# Fitting an antibody to a RelE/ParE family toxin

This site posed a problem of mixed chemistry. A largely helical surface and a nearby loop set leucine, isoleucine and aromatic side chains among arginines and acidic residues, so a binder had to cover greasy patches without stranding the charges beside them. The target was a type II toxin-antitoxin system RelE/ParE family toxin from Niveispirillum, possibly a single domain of it, and the binder was an antibody Fv.

Target: MPLVEFSQQADRDLIIIWRFIADNNKAAADALVRKLGKSARLYAQNPAMGRLSPQLGADIRCFPLGRYLIFYRPQPDGILVIRILHAARDIDAEFPHD

Starting Fv: VH: QVQLQQSGAELSKPGASVKMSCKASGYTFTSNLMHWIKQRPGQGLEWIGYIEPGFGKTEYNQNFKDKATLTADKSSSTAYMELSSLTSEDSAVYYCARDNYGLDYWGQGTTLTVSS VL: DIQLTQSPSSLAVSAGDNVTMSCKSSQSLLLELLRKNLLAWYQQKPGQSPKLLIYWASNRYSGVPDRFTGSGSGTDFTLTISRVQVEDLAIYYCHQDYSKATFGGGTKLEIK

Predicted structure:
Amino acid sequence: MPLVEFSQQADRDLIIIWRFIADNNKAAADALVRKLGKSARLYAQNPAMGRLSPQLGADIRCFPLGRYLIFYRPQPDGILVIRILHAARDIDAEFPHD
Amino acid sequence: QVQLQQSGAELSKPGASVKMSCKASGYTFTSNLMHWIKQRPGQGLEWIGYIEPGFGKTEYNQNFKDKATLTADKSSSTAYMELSSLTSEDSAVYYCARDNYGLDYWGQGTTLTVSS
Amino acid sequence: DIQLTQSPSSLAVSAGDNVTMSCKSSQSLLLELLRKNLLAWYQQKPGQSPKLLIYWASNRYSGVPDRFTGSGSGTDFTLTISRVQVEDLAIYYCHQDYSKATFGGGTKLEIK
């Protein structure tokens, strides 16, 4: 199976999202995490499927999941998820530059 | 460098309201939740709530739902907390803290004194 | 509501000693889907704001000396300070953000 890895920042993004939903509906929060895992595994099988986001970094791609965008870098054996951001946000302002 | 600069000490009377501020710098204000924490003299830390500054969404400790109101101004990168119907039990130091990997940066605290 | 119980409430040790303090949660803090324990440790020196020491139960925050070690999972967590130094005089708090954040009551560390 191709590997799906999460950066420390992506883990943090997901914990915040999960916690915010889970305070009112834990089952919905858990379901979102599971759906993200399933989608990330599909993109790990074909990392070129995601939309290029070169303004955020040369090899950064993204895919949607509900109200969120999942940003990743292709890896030799899968993908590295680097950020998970709400689609209605100003992505440039929320994305770390360094 | 990340900094959270809180407004100055407040002296208020019972029944009044007070609004204190927490100005963020050195990071993108809308990227992180902002928490507020109460500490009475000689006492432990008590979580008040947080605000997500991008959309203004809040979550509160049940004990503070009728006491505290959290807001944020994106244009000035400033979070606010308003405390209403003040009593002597509200006399404390109030901290703002950025949520990242834990509460990694804290303001210097705002001391509120409520005296009759 | 998730209650965090810290023990002991205070202790006094000599410089150079190793110290262990406990934080027990009324329910599991393990987010199983991500395999993360949502518990942190803070140090508050007299007259200062709290400082983050440990996040996710065992990760040292940047700049925290390696003599501070967090461990545990689920409901039982431990902060260990090896070779305690005089500047470690503080109150130590655990904190959970699994559900509507709460703090423990604190453990006061004194140096003889």

All structures and binding effects here came from model predictions, and experiments might show something different. Numbering runs sequentially along each chain rather than by an antibody scheme. Binder residues are marked heavy or light, and unmarked residues belong to the target. Each mutant was built on and compared with the incumbent, the best design up to that point.

## 1. Light Y98F

Light Tyr98, in CDR-L3, rested against the target's Trp18, and Y98F removed its hydroxyl. Computed binding was essentially unchanged, so the starting design stayed the incumbent. The phenylalanine still met Trp18, suggesting that the hydroxyl added little. Elsewhere, heavy Glu59 came into contact with Asp23.

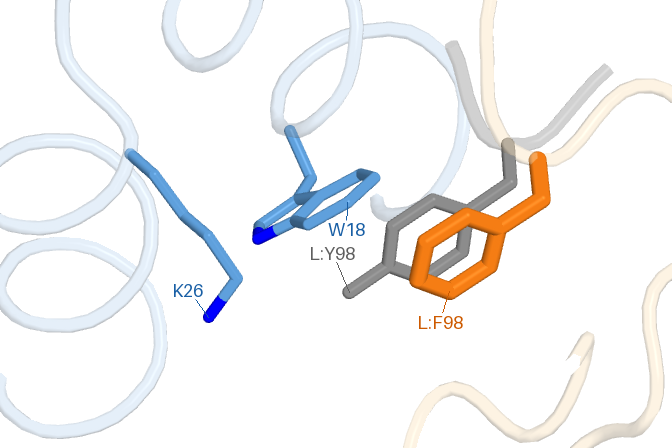
Light Y98F with target Trp18 and Lys26; in the close-ups, the old side chain is gray, the new one orange and target residues blue. The close-ups each come from a single predicted structure, whose polar contacts are dashed; a bond that most other predictions lack is treated as absent in the text.

## 2. Heavy Y50F

Heavy Tyr50, in CDR-H2, lay against Phe20, and Y50F took away its hydroxyl. The result was a large predicted loss, and the mutation was dropped. No reliable binding pose emerged. Ring packing alone did not explain this, though the hydroxyl may have supported the antibody's own structure.

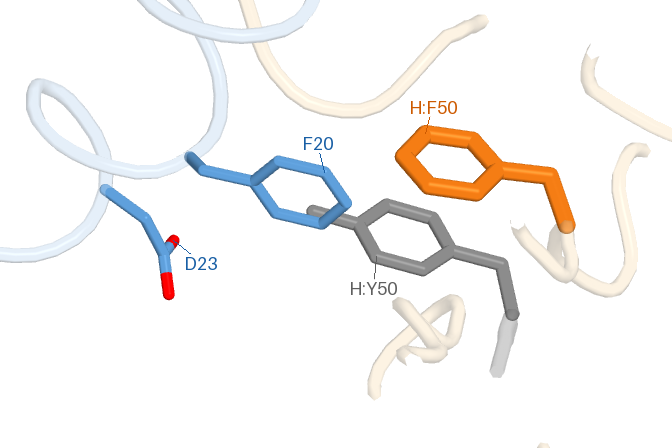
Heavy Y50F with target Phe20 and Asp23.

## 3. Heavy S31E

S31E replaced a CDR-H1 serine that hydrogen-bonded to Glu94. Computed binding went down sharply, and the serine stayed. The complex could not be placed with confidence. A longer, negative side chain facing Glu94 plausibly turned a hydrogen bond into crowding and repulsion.

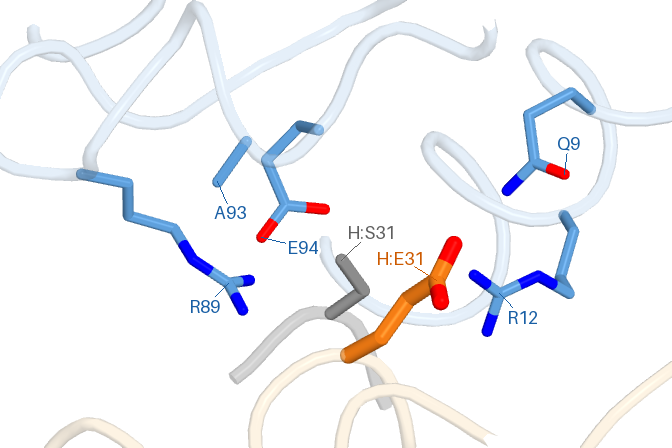
Heavy S31E with target Gln9, Arg12, Arg89, Ala93 and Glu94.

## 4. Light L34W

Light Leu34, in CDR-L1, nestled against Leu14 and Ile15 before L34W substituted a much larger side chain. A large predicted loss ruled the mutant out. Its pose was uncertain, but a reasonable inference is that the rigid indole did not fit where leucine had.

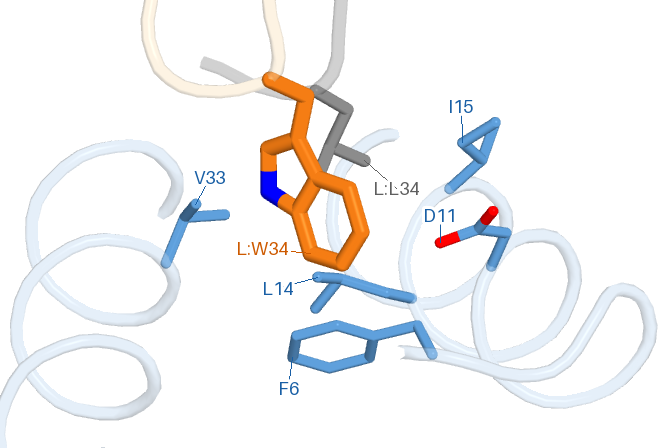
Light L34W with target Phe6, Asp11, Leu14, Ile15 and Val33.

## 5. Light L33G + S99Y

Light Leu33, in CDR-L1, touched Asp30 and Val33, while light Ser99, in CDR-L3, only grazed Asp23. With L33G + S99Y, computed binding fell steeply, and neither mutation was kept. No dependable pose was found. Glycine may have cost packing and loosened its loop, or tyrosine may have crowded the interface; the pair could not separate these explanations.

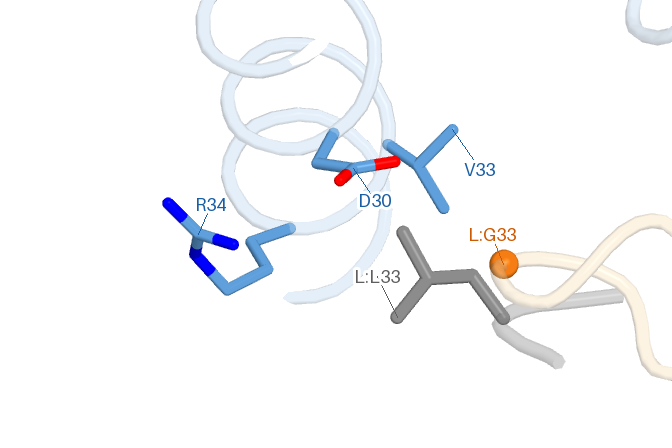
Light L33G with target Asp30, Val33 and Arg34.

## 6. Heavy E52D

Heavy Glu52, in CDR-H2, formed a salt bridge with Arg89, and E52D shortened it by a methylene. Computed binding went up, making this mutant the incumbent. Aspartate kept the bridge, although heavy Tyr50 lost contact with Phe20. The shorter, less flexible acid may have held Arg89 in a better geometry.

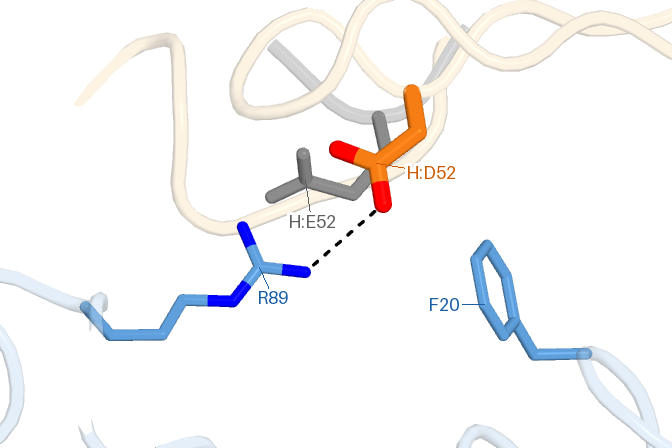
Heavy E52D with target Phe20 and Arg89.

## 7. Heavy S31N

S31N put a neutral amide in place of heavy Ser31, the hydrogen-bond partner of Glu94. This brought a large predicted loss and was discarded. Asparagine touched Glu94 but made no hydrogen bond to it. Since glutamate had also fared badly, the position probably needed serine's small size and hydroxyl placement, beyond simply avoiding negative charge.

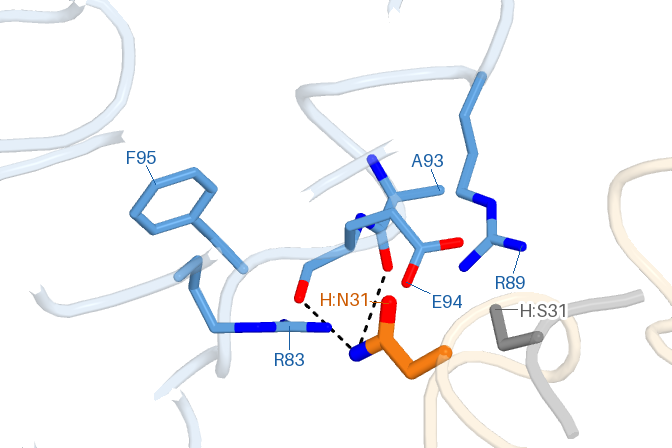
Heavy S31N with target Arg83, Arg89, Ala93, Glu94 and Phe95.

## 8. Heavy D52S

D52S exchanged the aspartate paired with Arg89 for a small neutral residue. Computed binding dropped a long way, so aspartate remained. Serine contacted Phe20 instead of bridging to Arg89. Heavy Phe55 also lost Ala88, and light Trp56 lost Asp11 and Arg12, suggesting that the salt bridge had helped seat the whole Fv.

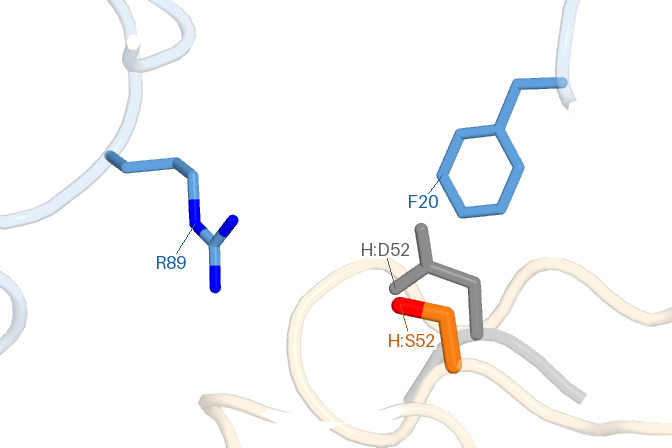
Heavy D52S with target Phe20 and Arg89.

## 9. Light L34Y + N59S

Light Leu34 sat against Leu14 and Ile15, whereas light Asn59, in CDR-L2, had no consistent target contact. L34Y + N59S produced a large predicted loss, leaving the incumbent in place. The mutant had no trustworthy pose. The earlier tryptophan result made aromatic bulk at light position 34 the likelier cause, but N59S was not tested alone.

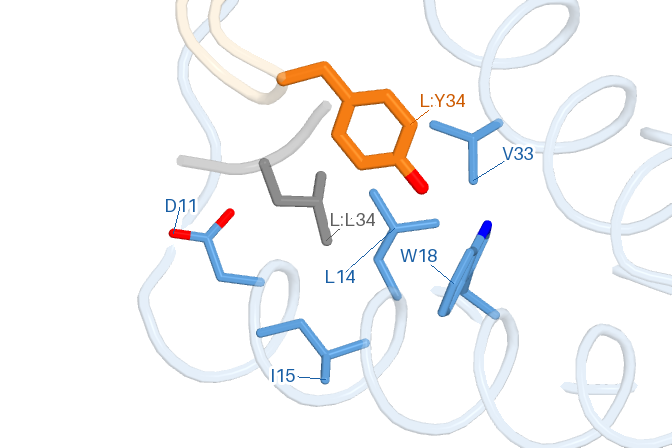
Light L34Y with target Asp11, Leu14, Ile15, Trp18 and Val33.

## 10. Heavy G54H + light L33F

Heavy Gly54, in CDR-H2, barely reached Arg89, and light Leu33 lay against Asp30, Val33 and Arg34. Together, heavy G54H + light L33F gave a predicted gain, and both were carried forward.

The histidine leaned on Arg89 and hydrogen-bonded to the backbone of Ala88. The phenylalanine kept Val33 and traded the charged neighbors for Leu14 and Trp18, a more natural setting for a hydrophobic ring. Nearby, light Leu31 picked up Ile15 and light Leu34 picked up Asp11, while light Lys36 and light Trp56 lost packing against Asp11. Either mutation, or both, could have supplied the gain.

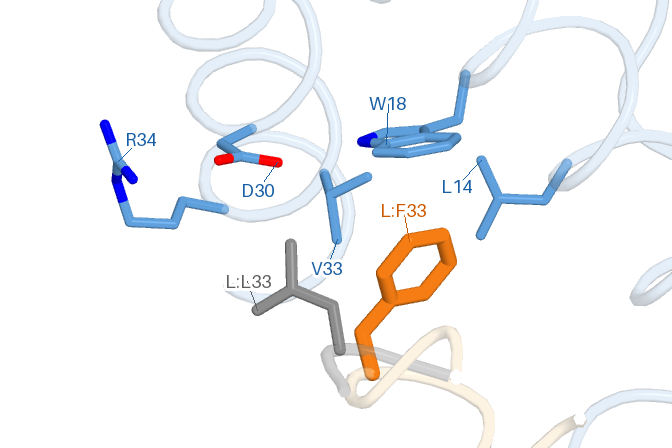
Light L33F with target Leu14, Trp18, Asp30, Val33 and Arg34.

## 11. Heavy D99E

Heavy Asp99, in CDR-H3, made a salt bridge with Arg19 and used its backbone to hydrogen-bond to Arg12. When D99E lengthened it, computed binding rose, and the mutant became the incumbent. Glutamate retained the bridge, but the backbone bonds to Arg12 from this residue and heavy Asn100 disappeared. The contacts alone did not explain the gain; extra reach may have allowed a less strained approach to Arg19.

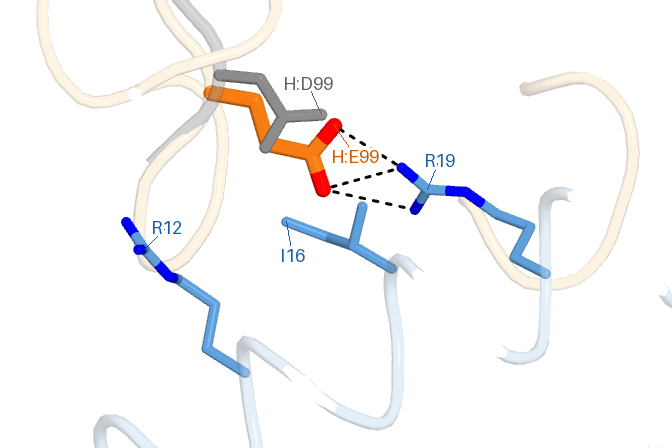
Heavy D99E with target Arg12, Ile16 and Arg19.

## 12. Light D97N

Light Asp97, in CDR-L3, held Arg19 through both a salt bridge and a backbone hydrogen bond. D97N removed the charge. There was no clear predicted gain or loss, and the incumbent stood. Asparagine preserved only the backbone bond. The bridge was apparently dispensable, perhaps because heavy Glu99 already paired with Arg19.

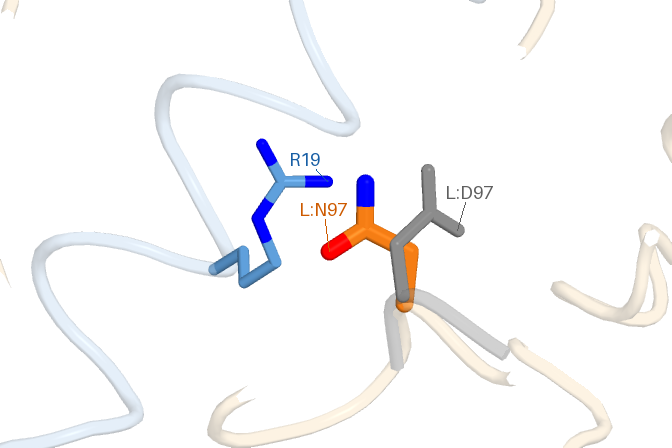
Light D97N with target Arg19.

## 13. Light D97Y + Y98D

D97Y + Y98D swapped neighboring CDR-L3 residues, light Asp97 bonded to Arg19 and light Tyr98 resting on Trp18. Computed binding went down heavily, and the swap was rejected. Light Tyr97 kept the backbone bond and lay along Arg19, while light Asp98 touched Trp18. Given the previous mutant, the missing salt bridge seemed an insufficient explanation. Bulk at light position 97 or a carboxylate replacing the ring against Trp18 was more plausible, though neither was isolated.

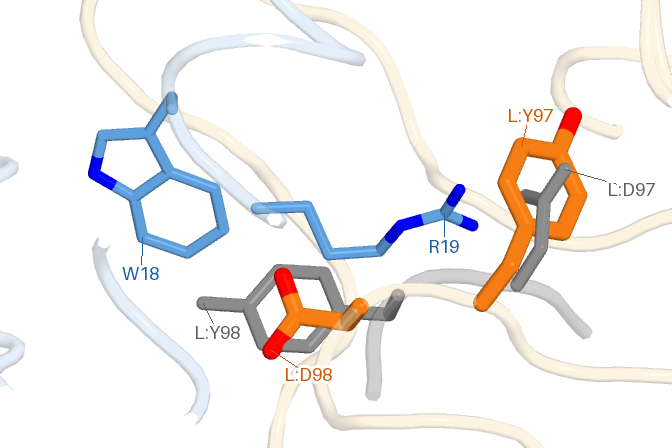
Light D97Y + Y98D with target Trp18 and Arg19.

## 14. Heavy Y101D + light Y55S

Heavy Tyr101, in CDR-H3, covered Gln8, Gln9 and Arg12 and hydrogen-bonded to the Gln9 backbone. Light Tyr55, a framework residue, touched and hydrogen-bonded to Gln8. Heavy Y101D + light Y55S led to a predicted loss and was not retained.

The aspartate made a salt bridge with Arg12 and a hydrogen bond to Gln8, but lost Gln9. The serine had no stable target contact, and heavy Asn100 lost a hydrogen bond to Arg12. The new ion pair apparently could not make up for the surface that the tyrosines had covered, although their separate shares remained unknown.

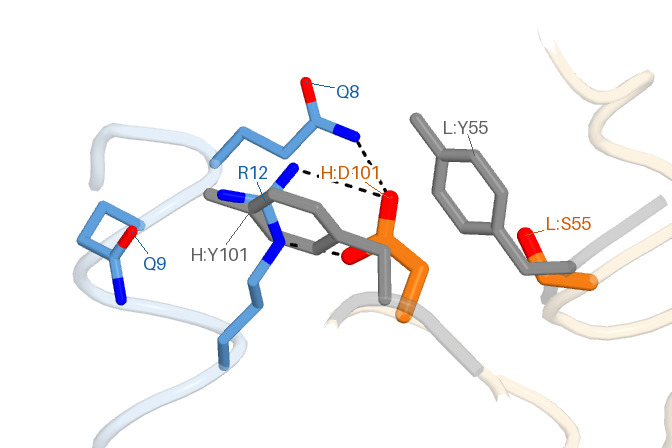
Heavy Y101D + light Y55S with target Gln8, Gln9 and Arg12.

## 15. Heavy D52Y

D52Y put an aromatic side chain where heavy Asp52 formed its salt bridge with Arg89. Computed binding went down, and the incumbent kept its aspartate. Tyrosine lay against Arg89 and hydrogen-bonded to it, while heavy Leu33 gained contact with Ile16 and heavy Phe55 lost Ala88. Those neutral contacts seemed only a partial substitute for the charge pair.

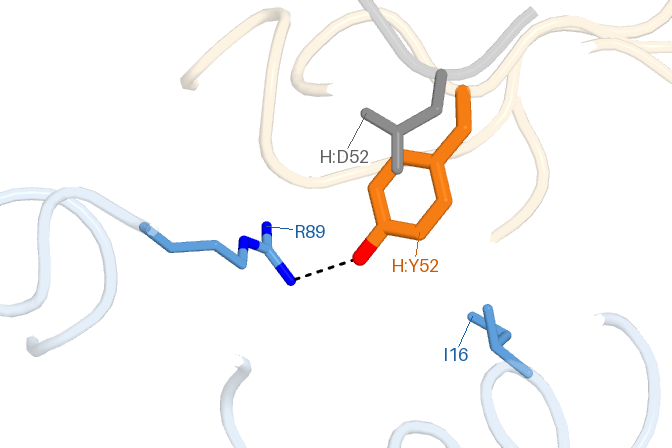
Heavy D52Y with target Ile16 and Arg89.

## The final design

The best design was mutant 11, carrying heavy E52D + G54H + D99E and light L33F. It showed a large predicted gain over the start, with a confidently modelled interface.

Final Fv: VH: QVQLQQSGAELSKPGASVKMSCKASGYTFTSNLMHWIKQRPGQGLEWIGYIDPHFGKTEYNQNFKDKATLTADKSSSTAYMELSSLTSEDSAVYYCARENYGLDYWGQGTTLTVSS VL: DIQLTQSPSSLAVSAGDNVTMSCKSSQSLLLEFLRKNLLAWYQQKPGQSPKLLIYWASNRYSGVPDRFTGSGSGTDFTLTISRVQVEDLAIYYCHQDYSKATFGGGTKLEIK

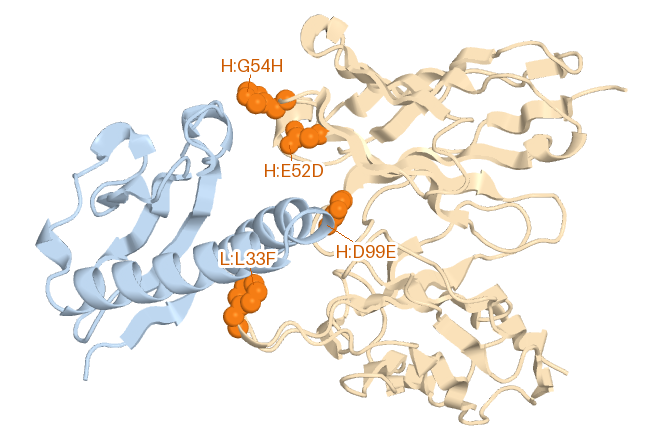
The final complex, with the target pale blue, the binder pale orange and side chains that differ from the start shown as orange spheres.

## What this target wants from a binder

The predictions favored acids of the appropriate length at the arginines: a short aspartate at heavy 52 for Arg89 and a longer glutamate at heavy 99 for Arg19. Light 97, also beside Arg19, did about as well with a neutral amide.

On the hydrophobic patch of Leu14, Ile15, Trp18 and Val33, they favored leucine at light 34 and accepted either tyrosine or phenylalanine at light 98. Phenylalanine at light 33 and histidine at heavy 54, by Ala88 and Arg89, were supported only as a pair. Heavy Phe55 and light Leu31, Lys36 and Trp56 also carried contacts but were never varied.

Elsewhere, the predictions favored a small hydroxyl at heavy 31 facing Glu94, tyrosine at heavy 50, and keeping the tyrosine pair at heavy 101 and light 55 around Gln8. They argued against larger side chains at heavy 31, aromatic bulk at light 34, reversing light 97 and 98, and removing the negative charge at heavy 52.